# Refining a minibinder against an AsnC/Lrp ligand-binding domain

The surface covered by this binder was a sheet of β-strands and its bordering loops, on the ligand-binding domain of a bacterial AsnC/Lrp transcription regulator. The 64-residue minibinder had four strands and two helices. Every structure and binding outcome here was predicted by computation, and none came from an assay.

Target sequence: MATRAYILIEAAVGKAKPVAEGVANMTFPNARVVSVDAVTGPYDAIALLEGDDLDRVGTAITDGIQQVDGVQRTTTCLVVKLG

Starting binder: GYRADELARRLAPRNGSLVERWPFRLGDEELVAFRFESGSVYLAAREDDRFTLAAADPDALLAQ

In silico complex, binder last:
Amino acid sequence: MATRAYILIEAAVGKAKPVAEGVANMTFPNARVVSVDAVTGPYDAIALLEGDDLDRVGTAITDGIQQVDGVQRTTTCLVVKLG
Amino acid sequence: GYRADELARRLAPRNGSLVERWPFRLGDEELVAFRFESGSVYLAAREDDRFTLAAADPDALLAQ
Repeated sequence: MATRAYILIEAAVGKAKPVAEGVANMTFPNARVVSVDAVTGPYDAIALLEGDDLDRVGTAITDGIQQVDGVQRTTTCLVVKLG
Repeated sequence: GYRADELARRLAPRNGSLVERWPFRLGDEELVAFRFESGSVYLAAREDDRFTLAAADPDALLAQ
């Protein structure tokens, strides 16, 4: 079952667009960046990830997004089915 | 979906009061983030004045 998560990204001053570009260019064998944009508000960029499971999404966050130059902090919101 | 105040009220017993919300756009999706006193963040899809819960931080999911 695929796992999807929104990653709310805090970036260094002036780095929102470079961070979004860096995240958009990431590749992983078992996860992908579905979309990413620089945004305004308390976060600087937001990404949607999709992976084979939670572990693969977590690896893309820790080894991918968090390593992009300018990323300071991430908050993960898992996509849910709530009725 | 729920009106914003209804969604905040439904989430309040586990999370406290809504502290902040802000809209953002990701691709073609219009989403609103809801942050609560607990520190939990929920994302909801907006359609007109109604919100449907789309995502939550892992700690909020474990509380269910």

The target's strands presented Tyr6, Leu8, Ile46, Cys77 and Leu78, while its loops offered Pro42, Tyr43 and Val80. Each mutant was built from, and compared with, the working design, meaning the best so far. Below, residues belong to the binder unless assigned to the target.

## 1. L43S, A56L and D57T

With L43S, A56L and D57T, predicted binding went down sharply. The mutant could not be placed reliably on the target. Leu43 had rested against target Tyr6, Leu8 and Cys77, Ala56 had formed a backbone hydrogen bond with target Leu78, and Asp57 had only grazed the surface. Serine probably suited that hydrophobic patch poorly, but the three effects could not be separated.

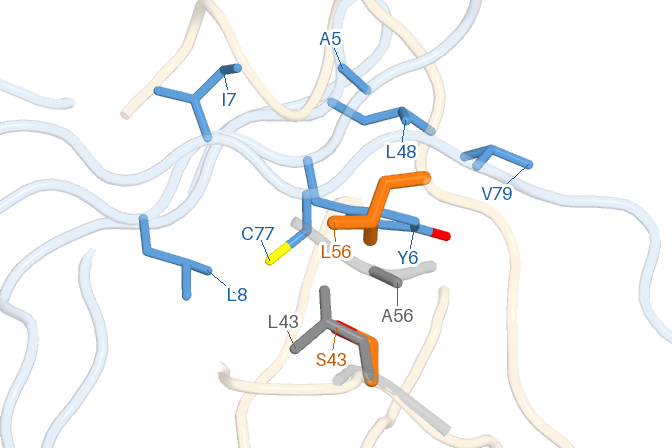
A56L and L43S overlaid on the earlier pose near target Tyr6, Leu8 and Cys77, with old side chains gray, new ones orange and target residues blue. In every panel, a dashed line is a polar contact in that particular model; the text follows the consensus of the predictions, so the two can differ.

## 2. E29G and A55M

Introducing E29G and A55M was predicted to lower binding greatly, leaving no trustworthy complex. Glu29 had hydrogen-bonded to target Tyr6, and Ala55 had nestled against target Tyr6 and Cys77. Glycine removes that bonding group and can loosen a strand, while methionine may have been too bulky.

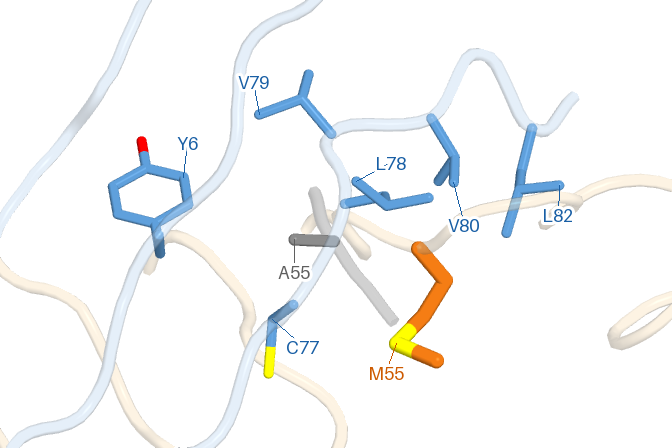
A55M overlaid on the earlier pose near target Tyr6 and Cys77.

## 3. A4E, W22R and L61A

The A4E, W22R and L61A mutant's modelled engagement with the target faded severely, and its position became uncertain. Ala4 had made no lasting contact, whereas Trp22 had covered target Pro42 and Tyr43, and Leu61 had met target Leu78 and Val80. Trading an aromatic ring for a charge was a plausible cause, though not tested alone.

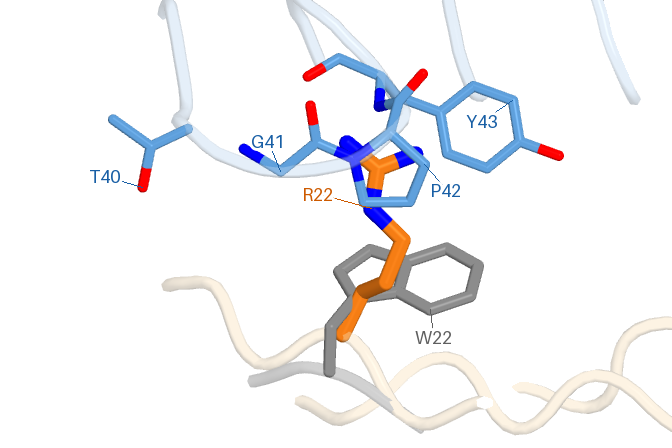
W22R overlaid on the earlier pose near target Pro42 and Tyr43.

## 4. L26M and D57L

Together, L26M and D57L rendered the binder far less sticky in the prediction. No dependable arrangement emerged. Leu26, on the first strand, had lain against target Tyr6, Ser35, Val36, Asp37, Ile46 and Leu48. Flexible methionine may have fitted less snugly, or the loop holding Asp57 may have needed its polar side chain.

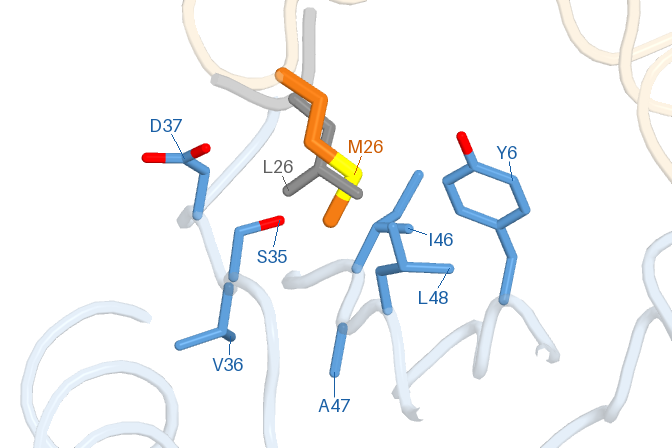
L26M beside target Tyr6, Ile46 and Leu48.

## 5. L43K

Applied alone, L43K was predicted to be highly detrimental to binding, with no convincing fit. It put a charge on the third strand where leucine had met target Tyr6, Leu8 and Cys77. Burying a charge is costly, and a need for hydrophobic contact here would also fit the earlier mutant containing serine.

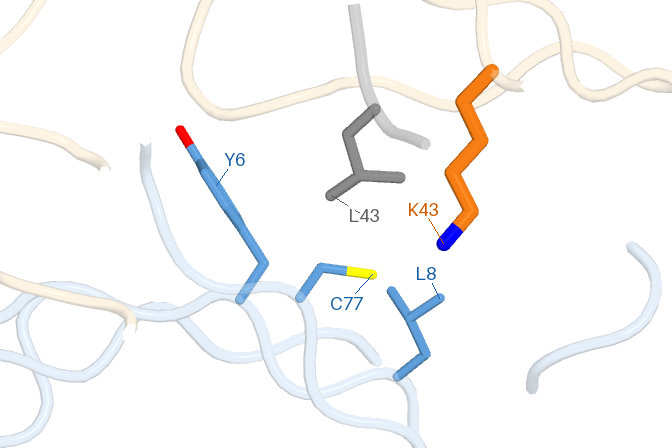
L43K overlaid on the earlier pose near target Tyr6, Leu8 and Cys77.

## 6. L26F

With L26F, computed binding more or less stayed put. Phenylalanine touched the same target residues as leucine, suggesting that this patch had room for a nonpolar ring. The starting sequence remained the working design.

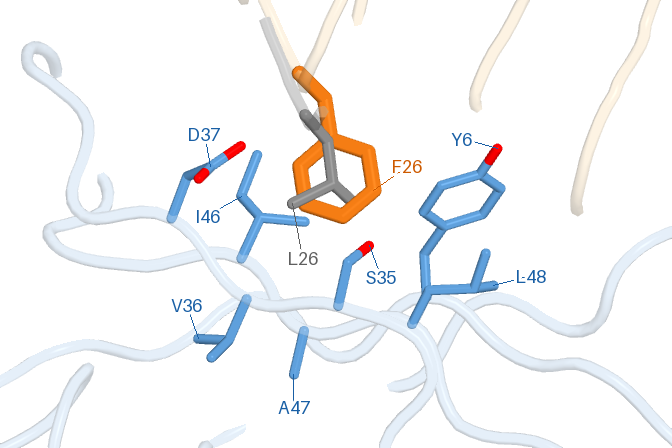
L26F beside target Tyr6, Ser35, Ile46 and Leu48.

## 7. E29D and L61H

Introducing E29D and L61H was predicted to leave binding essentially intact. The shorter Asp29 only brushed target Tyr6, and His61 made no persistent contact, while Leu26 picked up target Ala47. Neither the Glu29 hydrogen bond nor the Leu61 packing seemed indispensable. The pair was not kept.

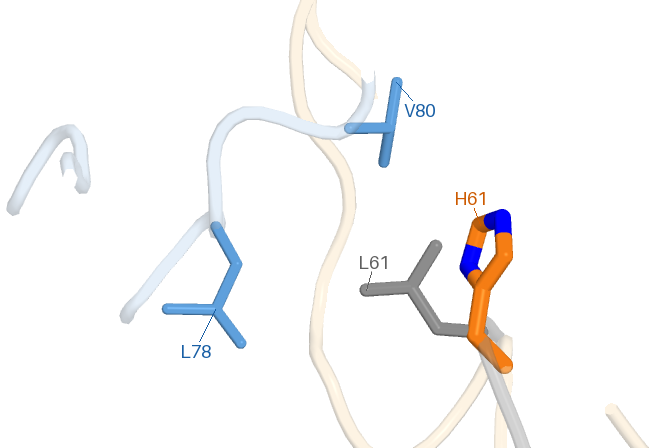
L61H near target Leu78 and Val80.

## 8. E20M and R35Y

The E20M and R35Y mutant's predicted engagement remained about steady. Met20, like glutamate, merely skimmed target Pro42. Tyr35 lost arginine's hydrogen bond to target Tyr43, and Phe24 parted from target Val39. Those contacts apparently mattered little, and the working design was unchanged.

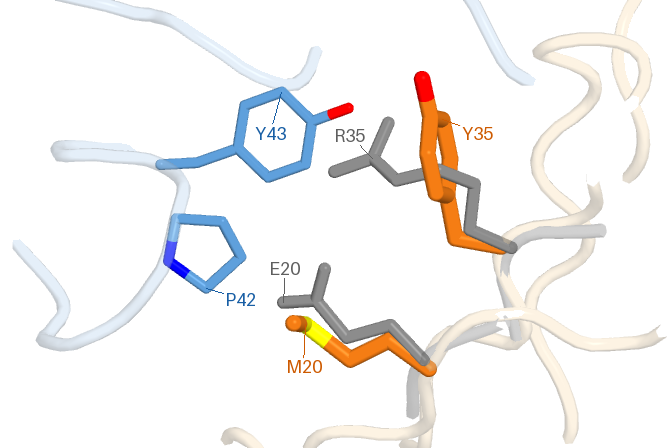
R35Y and E20M near target Pro42 and Tyr43.

## 9. L61A

On its own, L61A made the modelled binder stickier toward the target. Ala61, in the second helix, kept target Leu78 but released target Val80, and Leu62 now reached target Leu78 too. The smaller side chain may have let the helix settle more comfortably. L61A entered the working design, which also pointed suspicion in mutant 3 toward its companions.

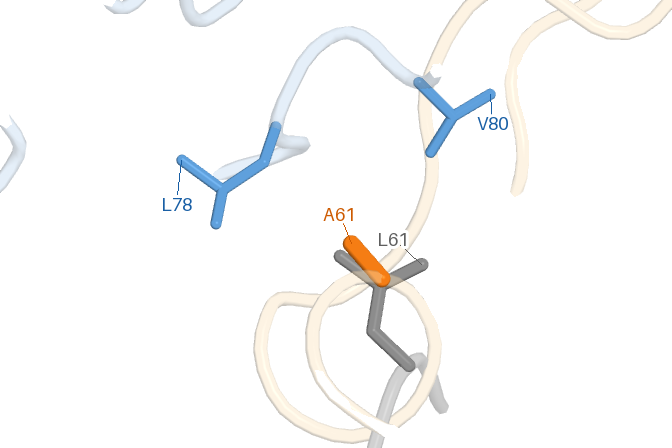
L61A near target Leu78 and Val80.

## 10. L26F and F51W

Applied to this binder, L26F and F51W were predicted to be very harmful to binding, and no credible complex resulted. Phe51, on the fourth strand, had lacked stable target contact. Since L26F had been tolerated earlier, the larger tryptophan may have disturbed the binder's own fold, although the contacts could not show this.

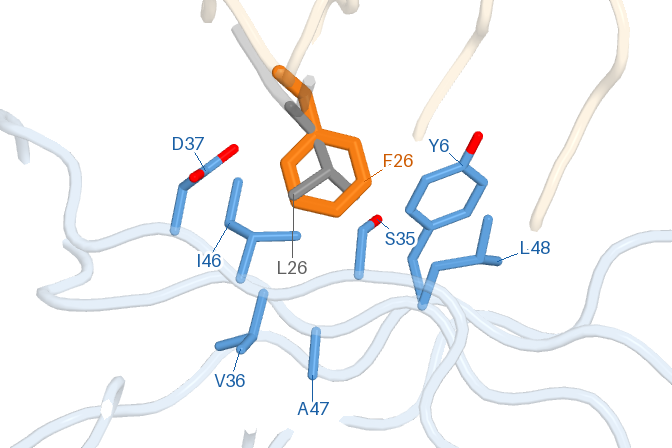
L26F near target Tyr6, Asp37 and Ile46.

## 11. E20S and L26F

With E20S and L26F, predicted binding went up. Phe26 gained target Leu48 and left target Val36 and Asp37, while Trp22 spread onto target Val39, Gly41 and Ile46. Gly27 lost its backbone hydrogen bond to target Asp37, and Leu53 left target Leu82. Ser20 had no regular target contact but perhaps gave Trp22 room. Neither replacement could take sole credit, and both were carried forward.

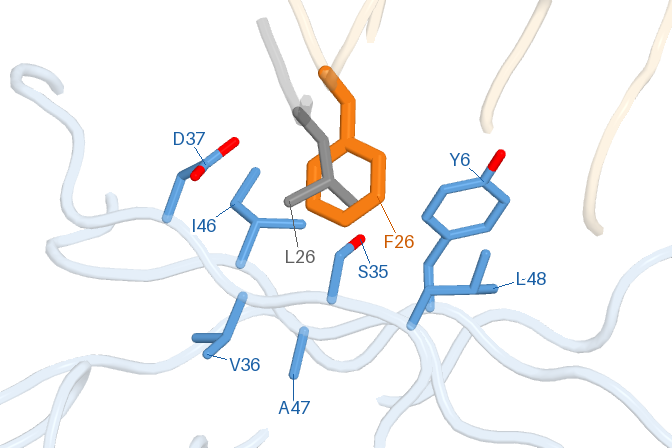
L26F near target Ser35, Ile46 and Leu48.

## 12. E29Q, A56M and L62F

Introducing E29Q, A56M and L62F lowered computed binding. Gln29 and Met56 preserved the existing hydrogen bonds, Met56 added target Val80, and Phe62 reached target Leu78 as well as target Leu54. However, Ala61 lost target Leu78. The added bulk may have displaced useful packing, a reminder that new contacts need not help.

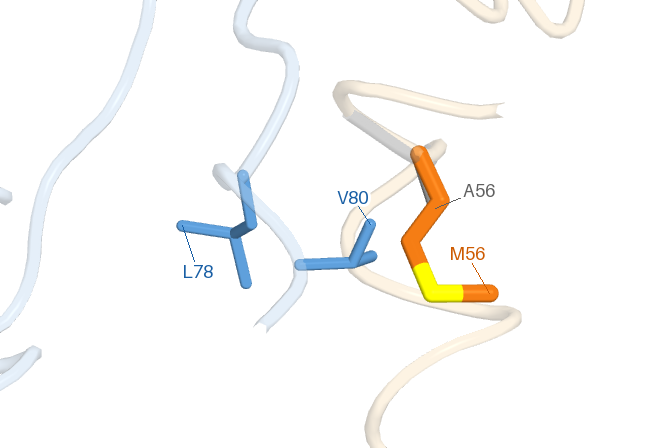
A56M beside target Leu78 and Val80.

## 13. W22F, F26L and A54V

The W22F, F26L and A54V mutant's expected engagement held roughly level. The smaller Phe22 retained only target Pro42 and Tyr43. Meanwhile, Leu26 recovered target Val36 and Asp37, Gly27 regained its hydrogen bond, and Val54 touched target Tyr6. Gains and losses may have cancelled, and the working design stood.

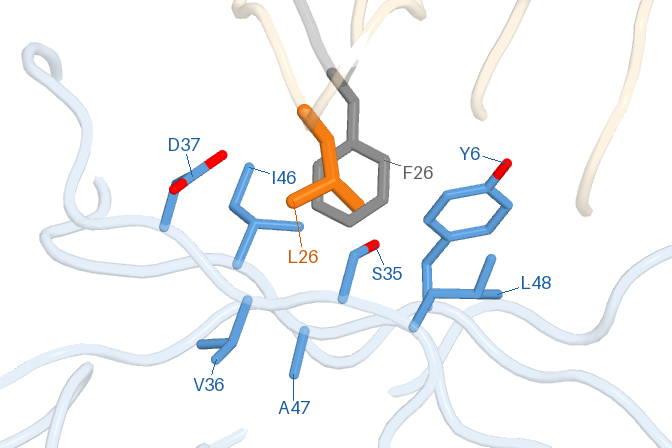
F26L beside target Tyr6, Val36 and Asp37.

## 14. V41I

V41I rendered the binder less sticky in the prediction. On the third strand, valine had contacted target Thr75 and Cys77, whereas isoleucine met target Leu8 and Cys77. Both are branched and hydrophobic, so the loss probably reflected size and shape.

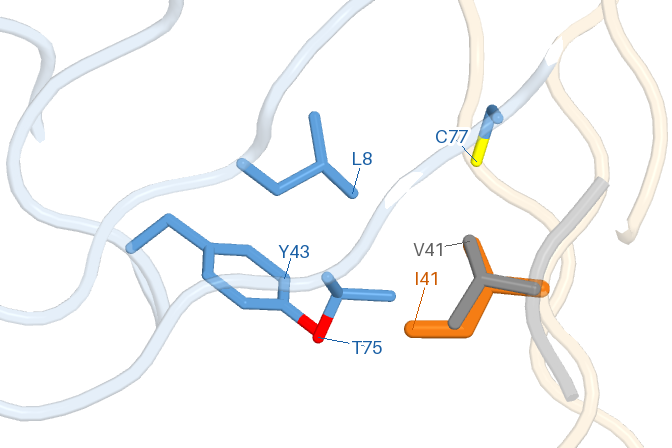
V41I beside target Leu8, Thr75 and Cys77.

## 15. F26Y

Applied to the working design, F26Y was predicted to be detrimental to binding. Tyrosine kept phenylalanine's packing partners and added hydrogen bonds to target Ser35 and the backbone of target Ser35 and Leu48. Those bonds may not have repaid the cost of removing the hydroxyl from water.

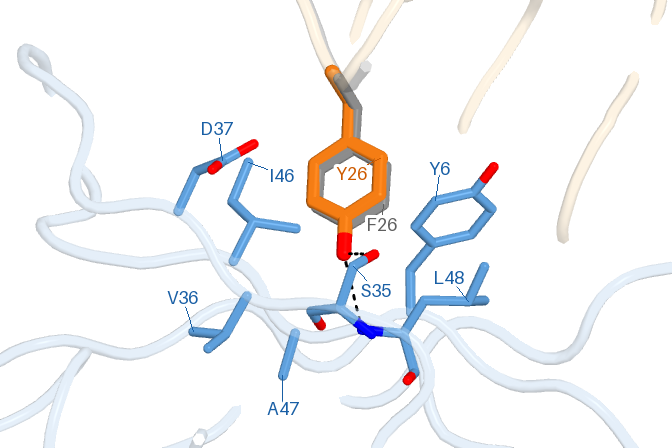
F26Y beside target Tyr6, Ser35 and Leu48.

## 16. P13R, A33M and S38D

With P13R, A33M and S38D, modelled binding rose. On the second strand, Met33 reached target Tyr43, which alanine had not, while Leu31 left target Tyr6. Methionine sits well against aromatic rings. Arg13 and Asp38 made no sustained target contact, though removing proline may have steadied the first helix. All three joined the working design, their separate contributions unknown.

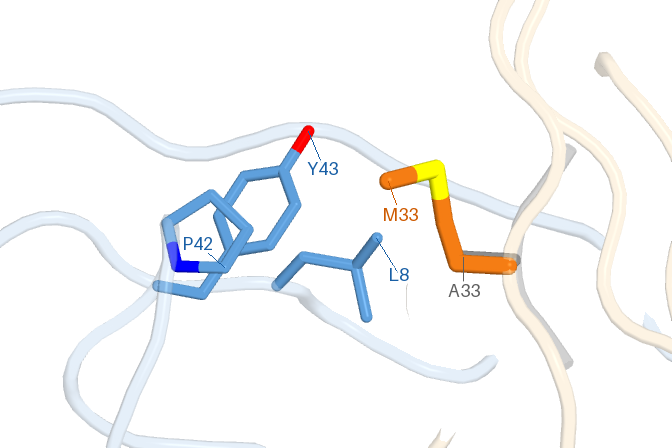
A33M near target Leu8, Pro42 and Tyr43.

## 17. R13P and A54V

Introducing R13P and A54V was predicted to lower binding steeply. Val54 kept the backbone hydrogen bond with target Val80. Leu31 gained target Tyr6 and Val41 gained target Leu8, but Trp22 lost target Tyr43 and Ile46. Proline may have strained the helix, yet both residues had been tolerated in mutant 13, so the size of the drop remained unexplained.

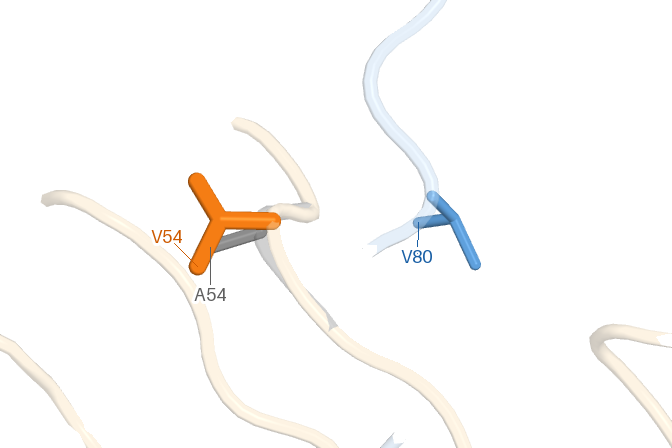
A54V beside target Val80.

## 18. W22Y, F26L and A61L

The W22Y, F26L and A61L mutant's computed engagement faded drastically, and the binder shifted on the target. Tyr22 lost target Val39, Tyr43 and Ile46, Leu26 lost target Leu48, and Leu61 met target Leu82 instead of target Leu78. Val41 disengaged, and the backbone bond with target Val80 passed from Ala54 to Leu53, suggesting that the replacements together had made the strand pairing slip.

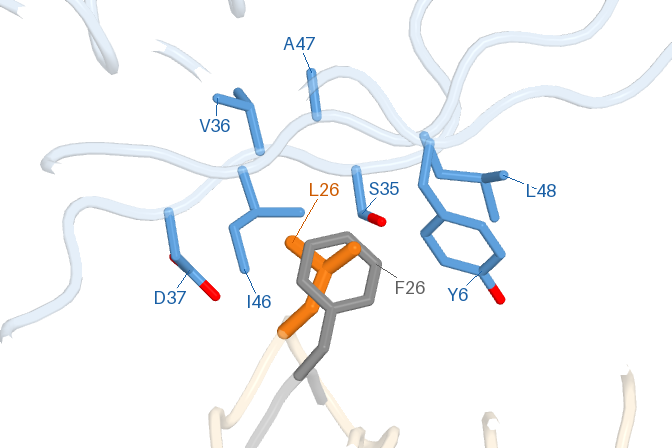
F26L near target Tyr6, Asp37 and Leu48.

## What this target asks of a binder

Mutant 16 was the best design overall, with far better predicted binding than the start and a confidently modelled interface. It carried P13R, E20S, L26F, A33M, S38D and L61A.

Final binder: GYRADELARRLARRNGSLVSRWPFRFGDEELVMFRFEDGSVYLAAREDDRFTLAAADPDAALAQ

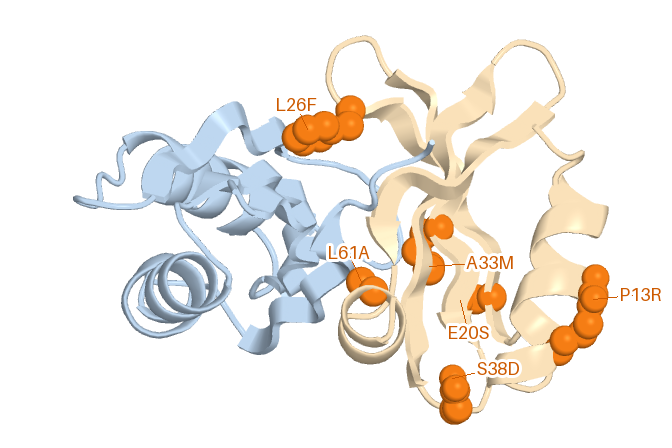
The final complex, with the target pale blue, the binder pale orange and side chains that differ from the start as orange spheres.

The predictions favored a largely hydrophobic sheet, aligned by backbone hydrogen bonds from Ala54 and Ala56 to target Val80 and Leu78. At its center they favored nonpolar Leu43 against target Tyr6, Leu8 and Cys77, compact Val41 against target Thr75 and Cys77, and probably a small residue at position 55.

Around that center, the favored combination placed the broad ring of Trp22 and flexible Met33 against target Tyr43, and nonpolar Phe26 against target Tyr6, Ile46 and Leu48. Small Ala61 shared target Leu78 with Leu62. The side-chain hydrogen bonds from positions 29 and 35 appeared dispensable.

The predictions argued against lysine at position 43, extra bulk at 41 and a hydroxyl on the ring at 26. Less certainly, because these replacements came in groups, they discouraged arginine at 22, restoring proline at 13 and larger side chains at 51, 55 and 56.